# Fitting a helical minibinder to a DUF4286 protein

The target is a DUF4286 family protein from Paraburkholderia, possibly a single domain of it.

Target sequence: MKRHALIVFSNPVPGRESEFNEWYSQRHIQDVLEVPGFLSAQRFRLAQDDANAQWQYLAIYEFEAELPEGVLAELFNRAGSARMVLSDAMDMQHYSATPWVAITEKLGANPNPNPNPNPNR

The site spans a helix, the loops after it and the start of a strand, mixing nonpolar side chains with acidic ones. The binder has 88 residues and presents two helices.

Starting design: NPLSPEERREIEERLEELEEAISQTLVNIEVLLARISYFEEEREESSDSEEKEELAQYIAEDRKELRKEMKKLIALNFQYSELERMLQ

Predicted complex (target, then binder):
Amino acid sequence: MKRHALIVFSNPVPGRESEFNEWYSQRHIQDVLEVPGFLSAQRFRLAQDDANAQWQYLAIYEFEAELPEGVLAELFNRAGSARMVLSDAMDMQHYSATPWVAITEKLGANPNPNPNPNPNR
Amino acid sequence: NPLSPEERREIEERLEELEEAISQTLVNIEVLLARISYFEEEREESSDSEEKEELAQYIAEDRKELRKEMKKLIALNFQYSELERMLQ
């Protein structure tokens, strides 16, 4: 089993951004996580507003698979069915969904090294 | 909702066409997944660098075709969902 990331760039249909976000955050990512092999999901918005940017939204998923195409085939088979309802507030003509395989372990930062807690003022 | 009987029938015929296309696309995906799995095992077991390179090319072509089938599948499912809503 190898760790993978699925990187999904997408946009709302113009004028339907609130509907897009509500559906995506409250329903869609949970439905994706139900697909066997998926481990986590997080959504992001473009951090610096740019109306000319190709993508306004990003979803990052992690999943495990021997063959990533098999997990994605199941995901896409569910998409649009009752198990994974799609919103017409998403621009389905312009999105990107690309799998990536991990080449390292997932490393965490050490946010609080103890440099020397306080010798003497 | 004011669908005429003719409009409803046309939508139902299109849904049947989409069901057929979806079913065929799923079969194509299953075949490609089986091919990729088989070639990956052969490549891993091989000790011949030319054979490994040839198998890698087969896998790359099958992955390209698989991506095309997967994009087709989600488009078909989305069209199906849109037409189903029109019948409500």

All structures here are computed, and every verdict on binding comes from assessing those models, not from measurement. Each step mutates the reference, the best design so far. Residues are the binder's unless marked as the target's.

## Step 1: L26V + N77M

Leu26, in the first helix, rests against target Asn77. Binder Asn77, in the second, hydrogen-bonds to the backbone of target Phe76, Asn77 and Ala79. Is the variant predicted to bind less well than the reference?

Result: Yes, less well. The model cannot place it reliably. Methionine lacks the amide that makes those hydrogen bonds, a plausible cause, though the shorter valine may contribute.

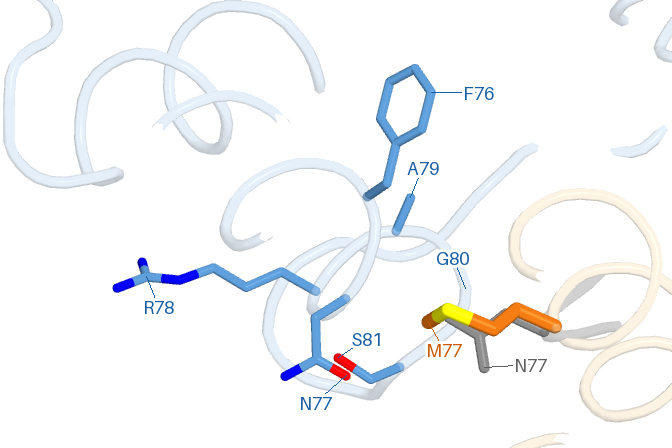
N77M overlaid on the reference pose near target Phe76, Asn77 and Ala79, with the old side chain gray, the new one orange and target residues blue. The close-ups each come from a single predicted structure, whose polar contacts are dashed; the discussion ignores those that don't recur across predictions.

## Step 2: I36L + L73F + F78M

Ile36 grazes target Leu67, Leu73 lies against target Phe76 and Asn77, and Phe78 covers target Leu86, Asp88 and Met92. Do these mutations make a weaker predicted binder?

Result: Yes, weaker. No dependable pose emerges. All three replacements remain hydrophobic, so shape may be the problem.

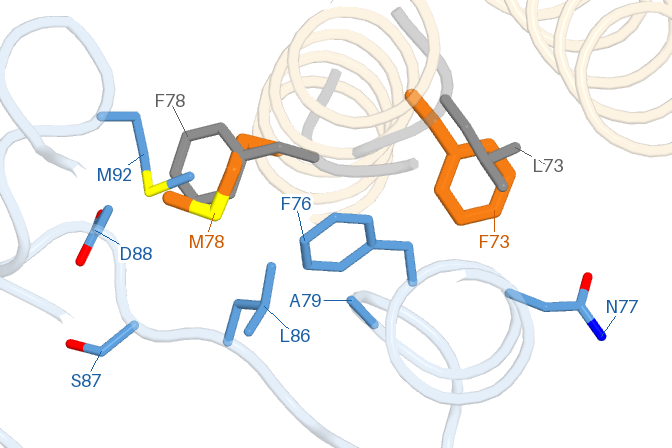
F78M and L73F with target Phe76, Asn77, Leu86, Asp88 and Met92.

## Step 3: L33N + R85F

Leu33 contacts target Glu69 and Gly70, while Arg85 only brushes target Asp88. Is the predicted binding stronger, weaker or unchanged?

Result: About unchanged. The binder adopts a different pose, in which neither new residue keeps a steady contact. The tie therefore says little about these positions in the original arrangement.

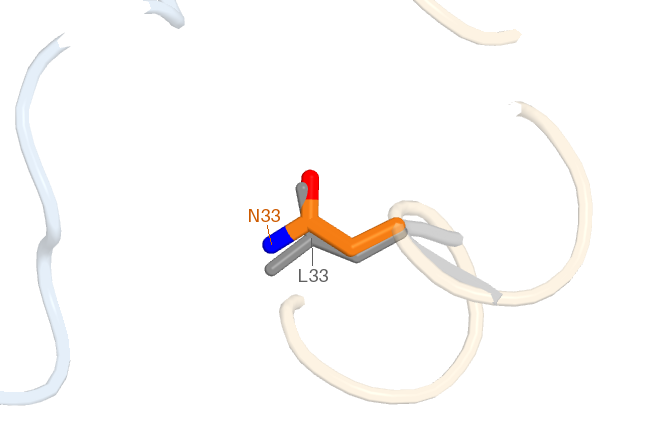
L33N, with the old binder overlaid on the new pose and no target residue near enough to draw.

## Step 4: L33M + I74W + N77V

Leu33 meets target Glu69 and Gly70, Ile74 leans on target Phe76, and binder Asn77 bonds to the target backbone. Do the mutations reduce predicted affinity?

Result: Yes, it seems to decrease. The docking becomes uncertain. Valine cannot replace the amide's hydrogen bonds, and tryptophan may crowd the interface.

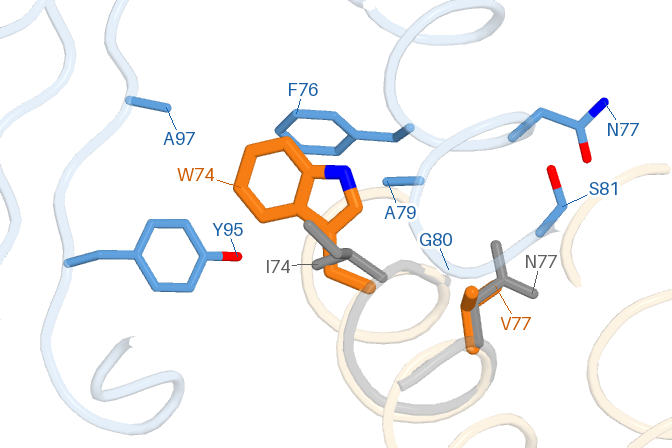
I74W and N77V overlaid on the reference pose, with target Phe76, Asn77, Ala79 and Tyr95.

## Step 5: I74D + R85E

Ile74 touches the ring of target Phe76, and Arg85 just reaches target Asp88. Is this variant expected to be a poorer binder?

Result: Yes, poorer, with no trustworthy pose. Aspartate would put a charge against a nonpolar surface, and glutamate could repel target Asp88.

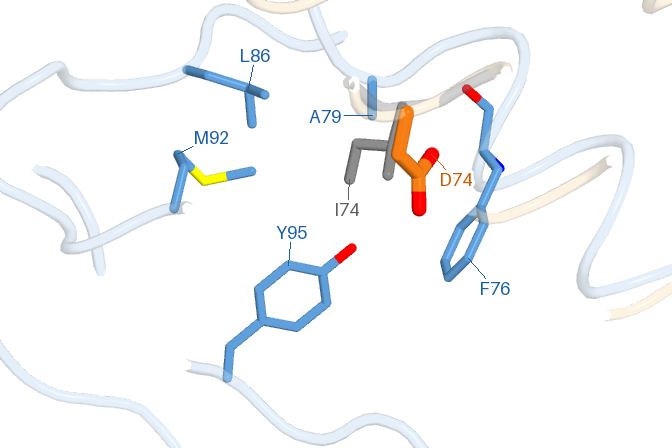
I74D overlaid on the reference pose, with target Phe76, Ala79, Leu86 and Tyr95.

## Step 6: M70L + I74A + F78H

Met70 sits against target Leu72 and Phe76, Ile74 against target Phe76, and Phe78 against target Leu86, Asp88 and Met92. Does the variant bind less well in the model?

Result: No, it is predicted to bind far better and becomes the reference. Leu70 adds target Ala73 to its neighbors, Ala74 meets target Ala79, and His78 keeps target Leu86 while hydrogen-bonding to target Asp88.

Elsewhere, Lys71 now lies along target Tyr95 and bonds to its backbone, and Ile36 reaches target Glu69. Leu26 loosens from target Asn77, and Leu33 from target Gly70. Smaller side chains may let the second helix settle in, while histidine suits a border between nonpolar and acidic surface. The credit cannot be divided among the three.

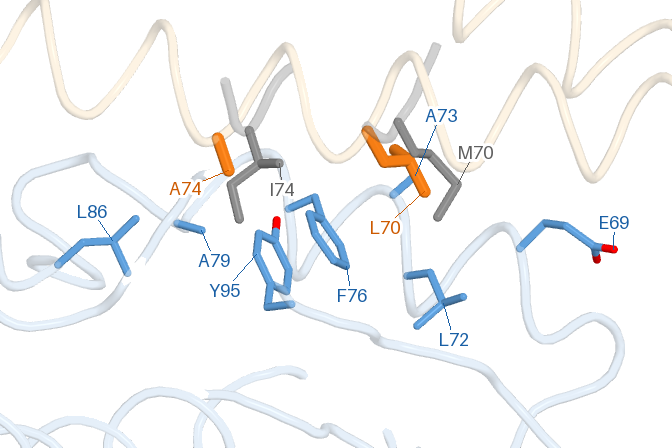
M70L and I74A with target Leu72, Ala73, Phe76 and Ala79.

## Step 7: L33N + R67L + H78F + E82R

Leu33 contacts target Glu69, and Arg67 skims target Ala97 and Pro99. His78 touches target Leu86 and bonds to target Asp88, whose charge lies close to the like charge of Glu82. Is the variant modelled as a weaker binder?

Result: Yes, far weaker. Arg82 forms a salt bridge with target Asp88, and Phe78 spreads over the loop, but the histidine's hydrogen bond is gone. Asn33 and Leu67 make only glancing contact. The losses at 33 and 78 may outweigh the new charge pair.

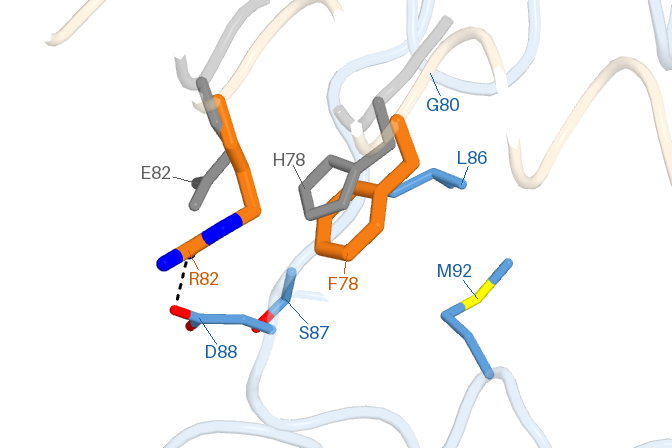
H78F and E82R with target Leu86, Ser87, Asp88 and Met92.

## Step 8: R63K + K71L

Arg63 forms a salt bridge with target Glu69, and Lys71 bonds to the backbone of target Tyr95. Does the prediction show stronger binding, weaker binding or no change?

Result: Far weaker binding. Lys63 preserves the salt bridge. Leu71 touches target Phe76 and Tyr95 but cannot make the hydrogen bond, so it is the likelier cause. Ile36 also leaves target Glu69, while Arg67 gains a bond to the backbone of target Ala97.

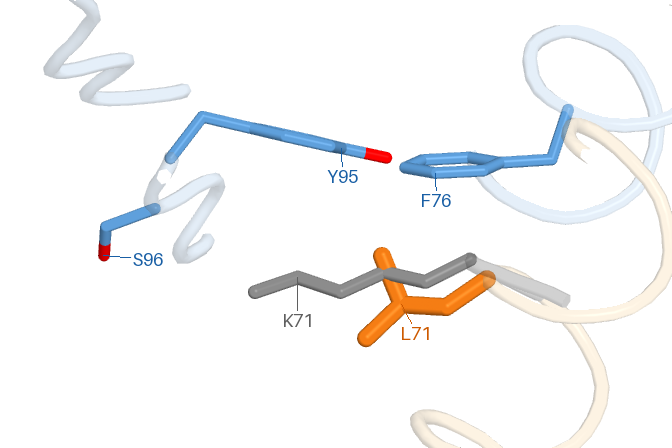
K71L with target Phe76, Tyr95 and Ser96.

## Step 9: L66H + L70I

Leu66 rests on target Glu69, and Leu70 nestles among target Leu72, Ala73 and Phe76. Does computed affinity fall?

Result: Yes, it seems to fall sharply, and the placement is unreliable. Isoleucine branches nearer the backbone and may fit poorly here, though the more polar histidine could equally be responsible.

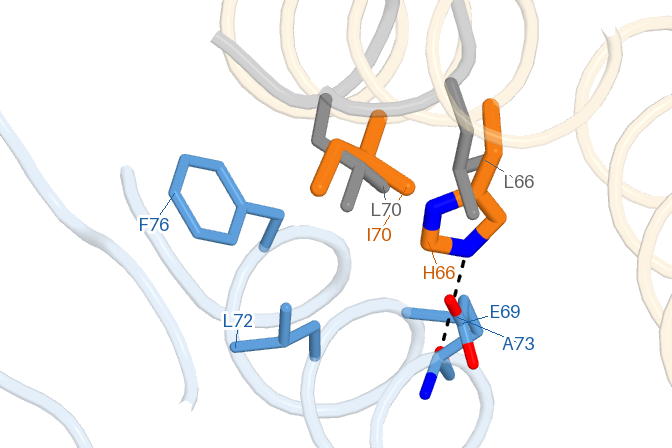
L70I and L66H with target Glu69, Leu72, Ala73 and Phe76.

## Step 10: R67M + A74L

Arg67 lightly touches target Ala97 and Pro99, and Ala74 meets target Ala79. Is the variant a poorer predicted binder than the reference?

Result: No, roughly equivalent, and the reference stays. Met67 remains marginal, while Leu74 reaches target Phe76, Ala79 and Leu86. Lys71 and binder Asn77 each lose a backbone hydrogen bond, and His78 leaves target Leu86. The added packing plausibly offsets these losses, so the Lys71 bond is not indispensable.

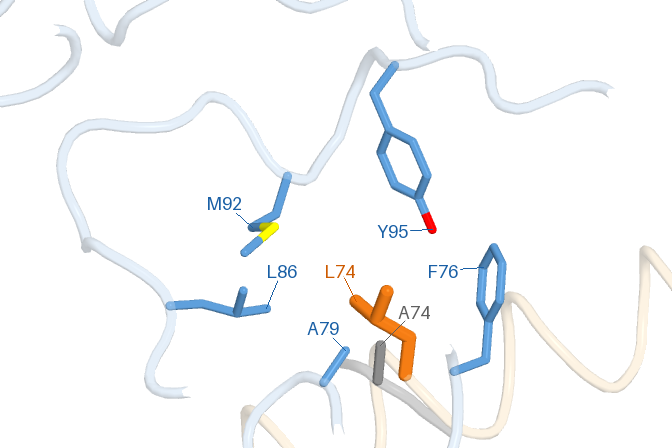
A74L with target Phe76, Ala79 and Leu86.

## Step 11: L26R + R67F

Leu26 now only grazes target Asn77, as Arg67 does target Ala97 and Pro99. Is the variant expected to bind less well?

Result: No, it is predicted to bind better, and both mutations carry forward. Arg26 hydrogen-bonds to target Asn77, and Phe67 settles against target Phe76 and Ala97. Arg63 keeps its salt bridge but loses some packing. Either firmer contact could explain the gain.

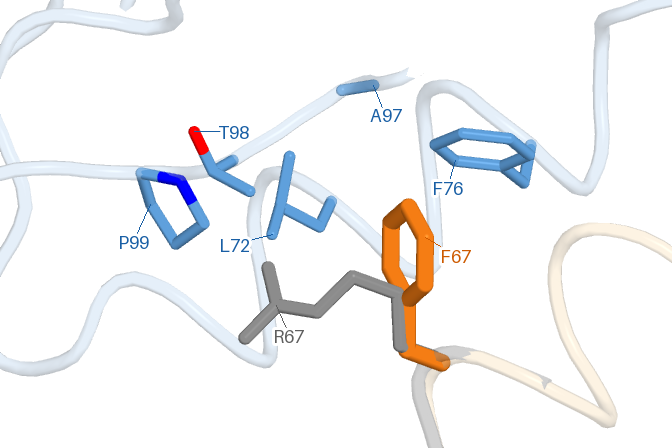
R67F with target Leu72, Phe76, Ala97 and Pro99.

## Step 12: F67R + K71A + H78R

Phe67 contacts target Phe76 and Ala97, Lys71 bonds to target Tyr95, and His78 spans target Leu86 and Asp88. Do the mutations weaken predicted binding?

Result: Yes, greatly, leaving no credible pose. Earlier references tolerate Arg67, so suspicion falls on the shortened side chain at 71 and the longer one at 78.

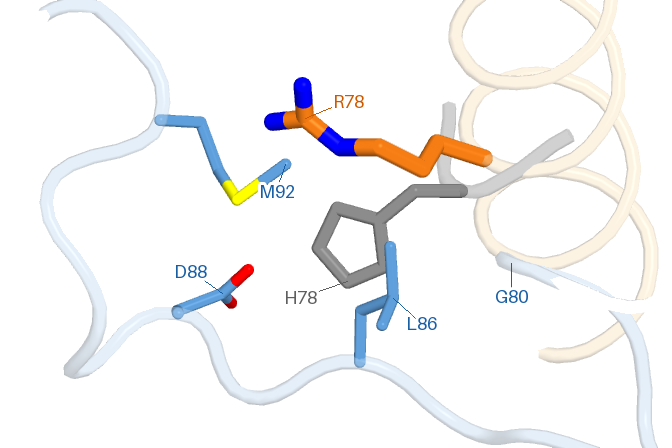
H78R with target Gly80, Leu86, Asp88 and Met92.

## Step 13: R63K + S81Y

Arg63 pairs with target Glu69, and Ser81 hydrogen-bonds to the backbone of target Gly80. Is modelled binding stronger, weaker or the same?

Result: Stronger, giving a new reference. Lys63 keeps the salt bridge and lies closely against target Glu69, though Ile36 loses that contact. Tyr81 trades the serine's bond for contact with target Ala82 and Val85, a nonpolar patch that probably suits its ring. That R63K is tolerated here points further to K71L in step 8.

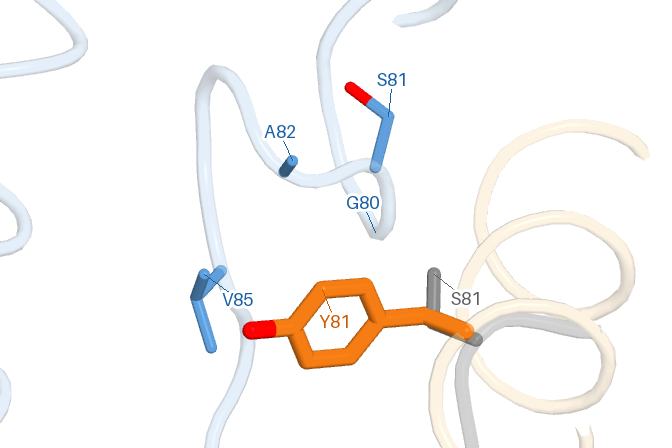
S81Y with target Gly80, Ala82 and Val85.

## Step 14: F67L + L73Y

Phe67 lies against target Phe76 and Ala97, and Leu73 against target Asn77. Do these mutations lower predicted affinity?

Result: Yes, it seems to drop steeply, and the model finds no secure placement. As in step 2, an aromatic ring at 73 may be too bulky, although the change at 67 clouds the comparison.

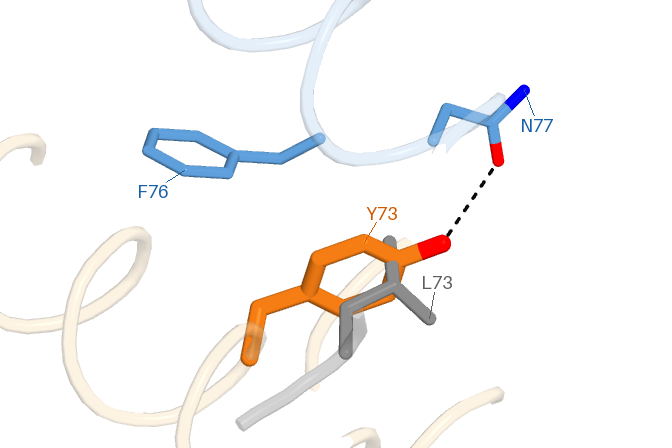
L73Y with target Phe76 and Asn77.

## Step 15: R9K + Q24E + R85V

None of Arg9, Gln24 and Arg85 has a lasting contact with the target. Is the variant computed to be a poorer binder?

Result: No, about equivalent, so the reference stays. The replacements also remain clear of the target, which probably explains the tie.

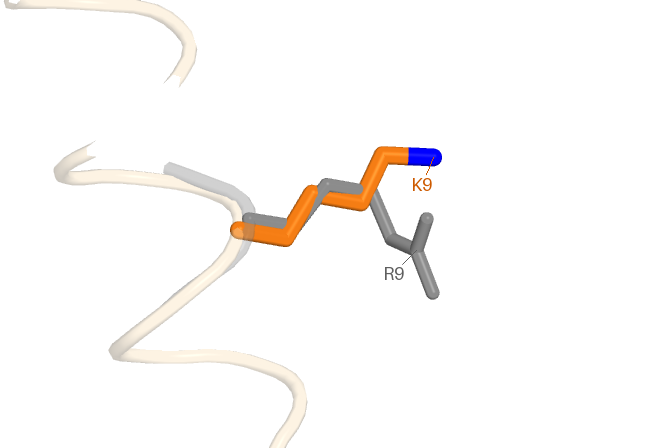
R9K, with no target residue near enough to draw.

## Step 16: L73F + E82D

Leu73 touches target Asn77, and Glu82 sits near the negative charge of target Asp88. Is the variant predicted to bind less well?

Result: Yes, far less well, with an uncertain pose. E82D leaves the charge as it is, so the ring at 73 again looks the likelier cause.

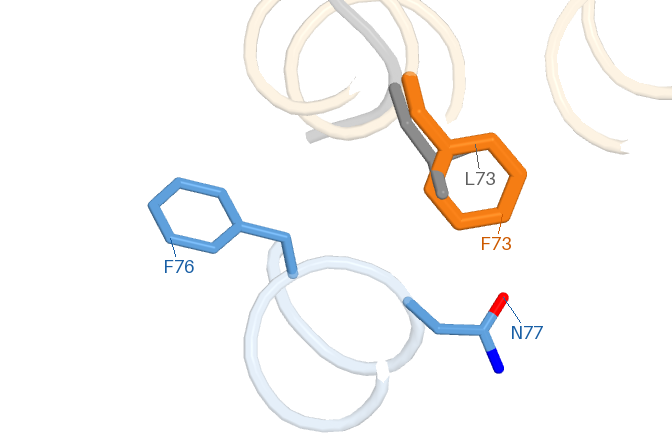
L73F overlaid on the reference pose, with target Phe76 and Asn77.

## Step 17: K63L + L73I + N77F

Lys63 pairs with target Glu69, and Leu73 touches target Asn77. Binder Asn77 bonds to the backbone of target Asn77 and Ala79 and rests on target Gly80. Is a weaker binder expected?

Result: Yes, a far weaker one that cannot be docked with confidence. The new side chains can form neither the salt bridge nor the hydrogen bonds, and isoleucine changes the shape at 73. Any of these could matter.

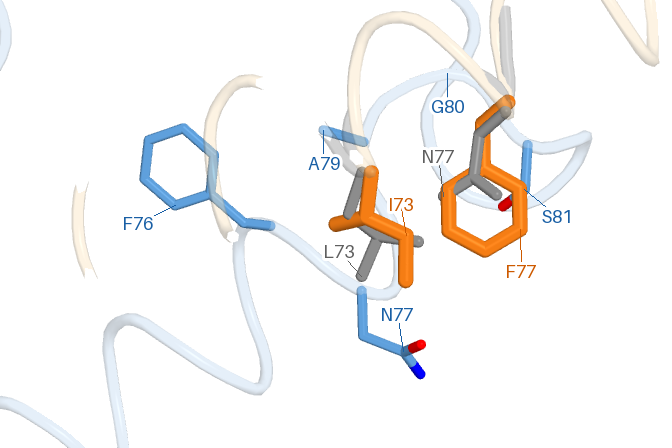
N77F and L73I overlaid on the reference pose, with target Phe76, Asn77, Ala79 and Gly80.

## Step 18: V27G + L33V + F67E + E82K

Val27 has no steady target contact. Leu33 touches target Glu69, Phe67 touches target Phe76 and Ala97, and Glu82 lies near target Asp88. Is predicted binding stronger, weaker or unchanged?

Result: Stronger, and all four mutations carry forward. Lys82 forms a salt bridge with target Asp88, and Val33 retains target Glu69. Gly27 and Glu67 make no lasting contact, so the ring at 67 is dispensable. Ile36 regains target Glu69 and Leu73 regains target Phe76, while Lys63, Leu70 and Ala74 lose some packing.

Turning repulsion into attraction at 82 is a plausible reason. However, the similar bridge in step 7 does not rescue that variant, which lacks His78 among other changes.

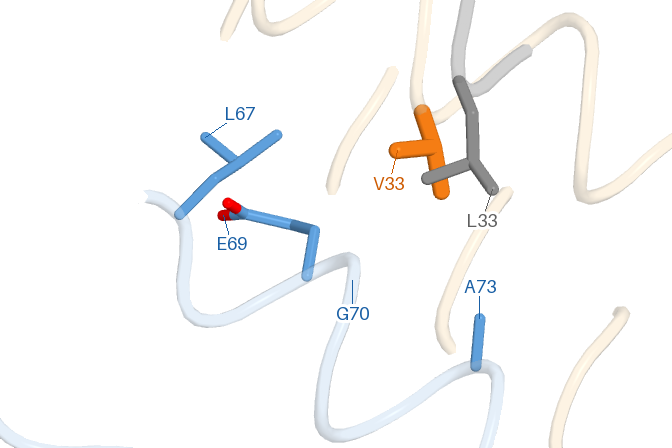
L33V with target Leu67, Glu69, Gly70 and Ala73.

## Step 19: K63R + L66F

Lys63 forms a salt bridge with target Glu69, and Leu66 rests against the same residue. Do the mutations reduce modelled affinity?

Result: No, it seems steady, and the reference stays. Arg63 keeps the bridge, and Phe66 adds target Leu72. Ile29 reaches target Ala73, and binder Asn77 bonds to the backbone of target Phe76. The contacts do not explain why these additions bring no gain.

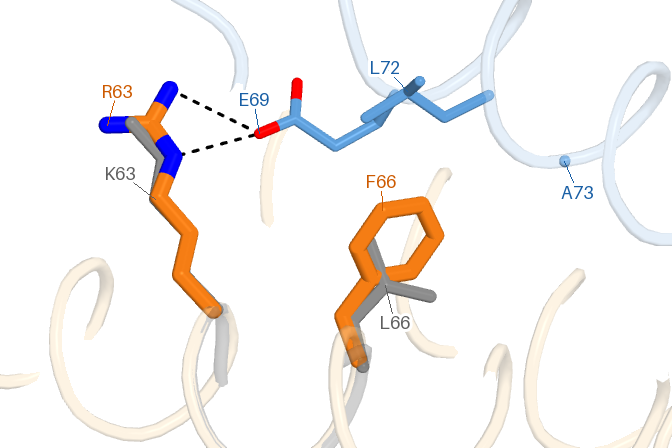
L66F and K63R with target Glu69, Leu72 and Ala73.

## What this target wants from a binder

The best design comes from step 18 and combines the changes of steps 6, 11, 13 and 18. It is predicted to bind far better than the start, with a confidently modelled interface.

Final design: NPLSPEERREIEERLEELEEAISQTRGNIEVLVARISYFEEEREESSDSEEKEELAQYIAEDKKELEKELKKLAALNHQYYKLERMLQ

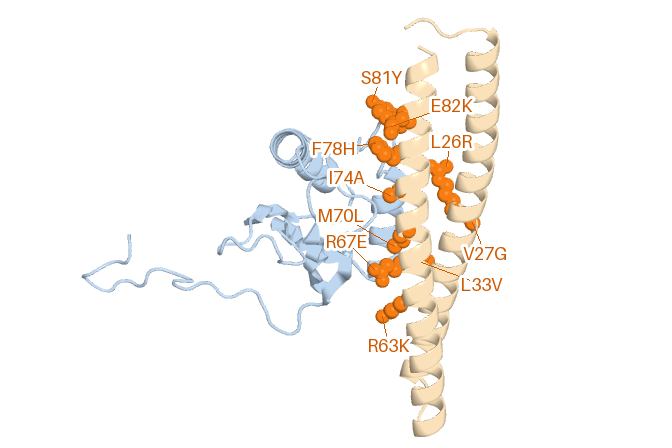
The final complex, with the target pale blue, the binder pale orange and side chains that differ from the start as orange spheres.

Because mutations come in groups, each preference is an inference. The predictions favor a nonpolar center on the second helix, with Leu70 and Leu73 against target Phe76, a small or aliphatic residue at 74, and Tyr81 over target Ala82 and Val85. Val33, Ile36 and Leu66 supply nonpolar contact around target Glu69.

Around that center, they favor matched polar partners: lysine or arginine at 63 for target Glu69, His78 and Lys82 for target Asp88, and Arg26 for target Asn77. Lys71 and binder Asn77 hydrogen-bond to the target backbone. Position 67 accepts quite different side chains, and 9, 24 and 85 appear to matter little.

The predictions disfavor variants with aromatic rings at 73, aspartate or tryptophan at 74, isoleucine at 70 paired with histidine at 66, replacements for His78, or nonpolar residues at 71 and 77. Extra hydrophobic contact alone does not reliably improve predicted binding, especially when a hydrogen bond is lost in exchange.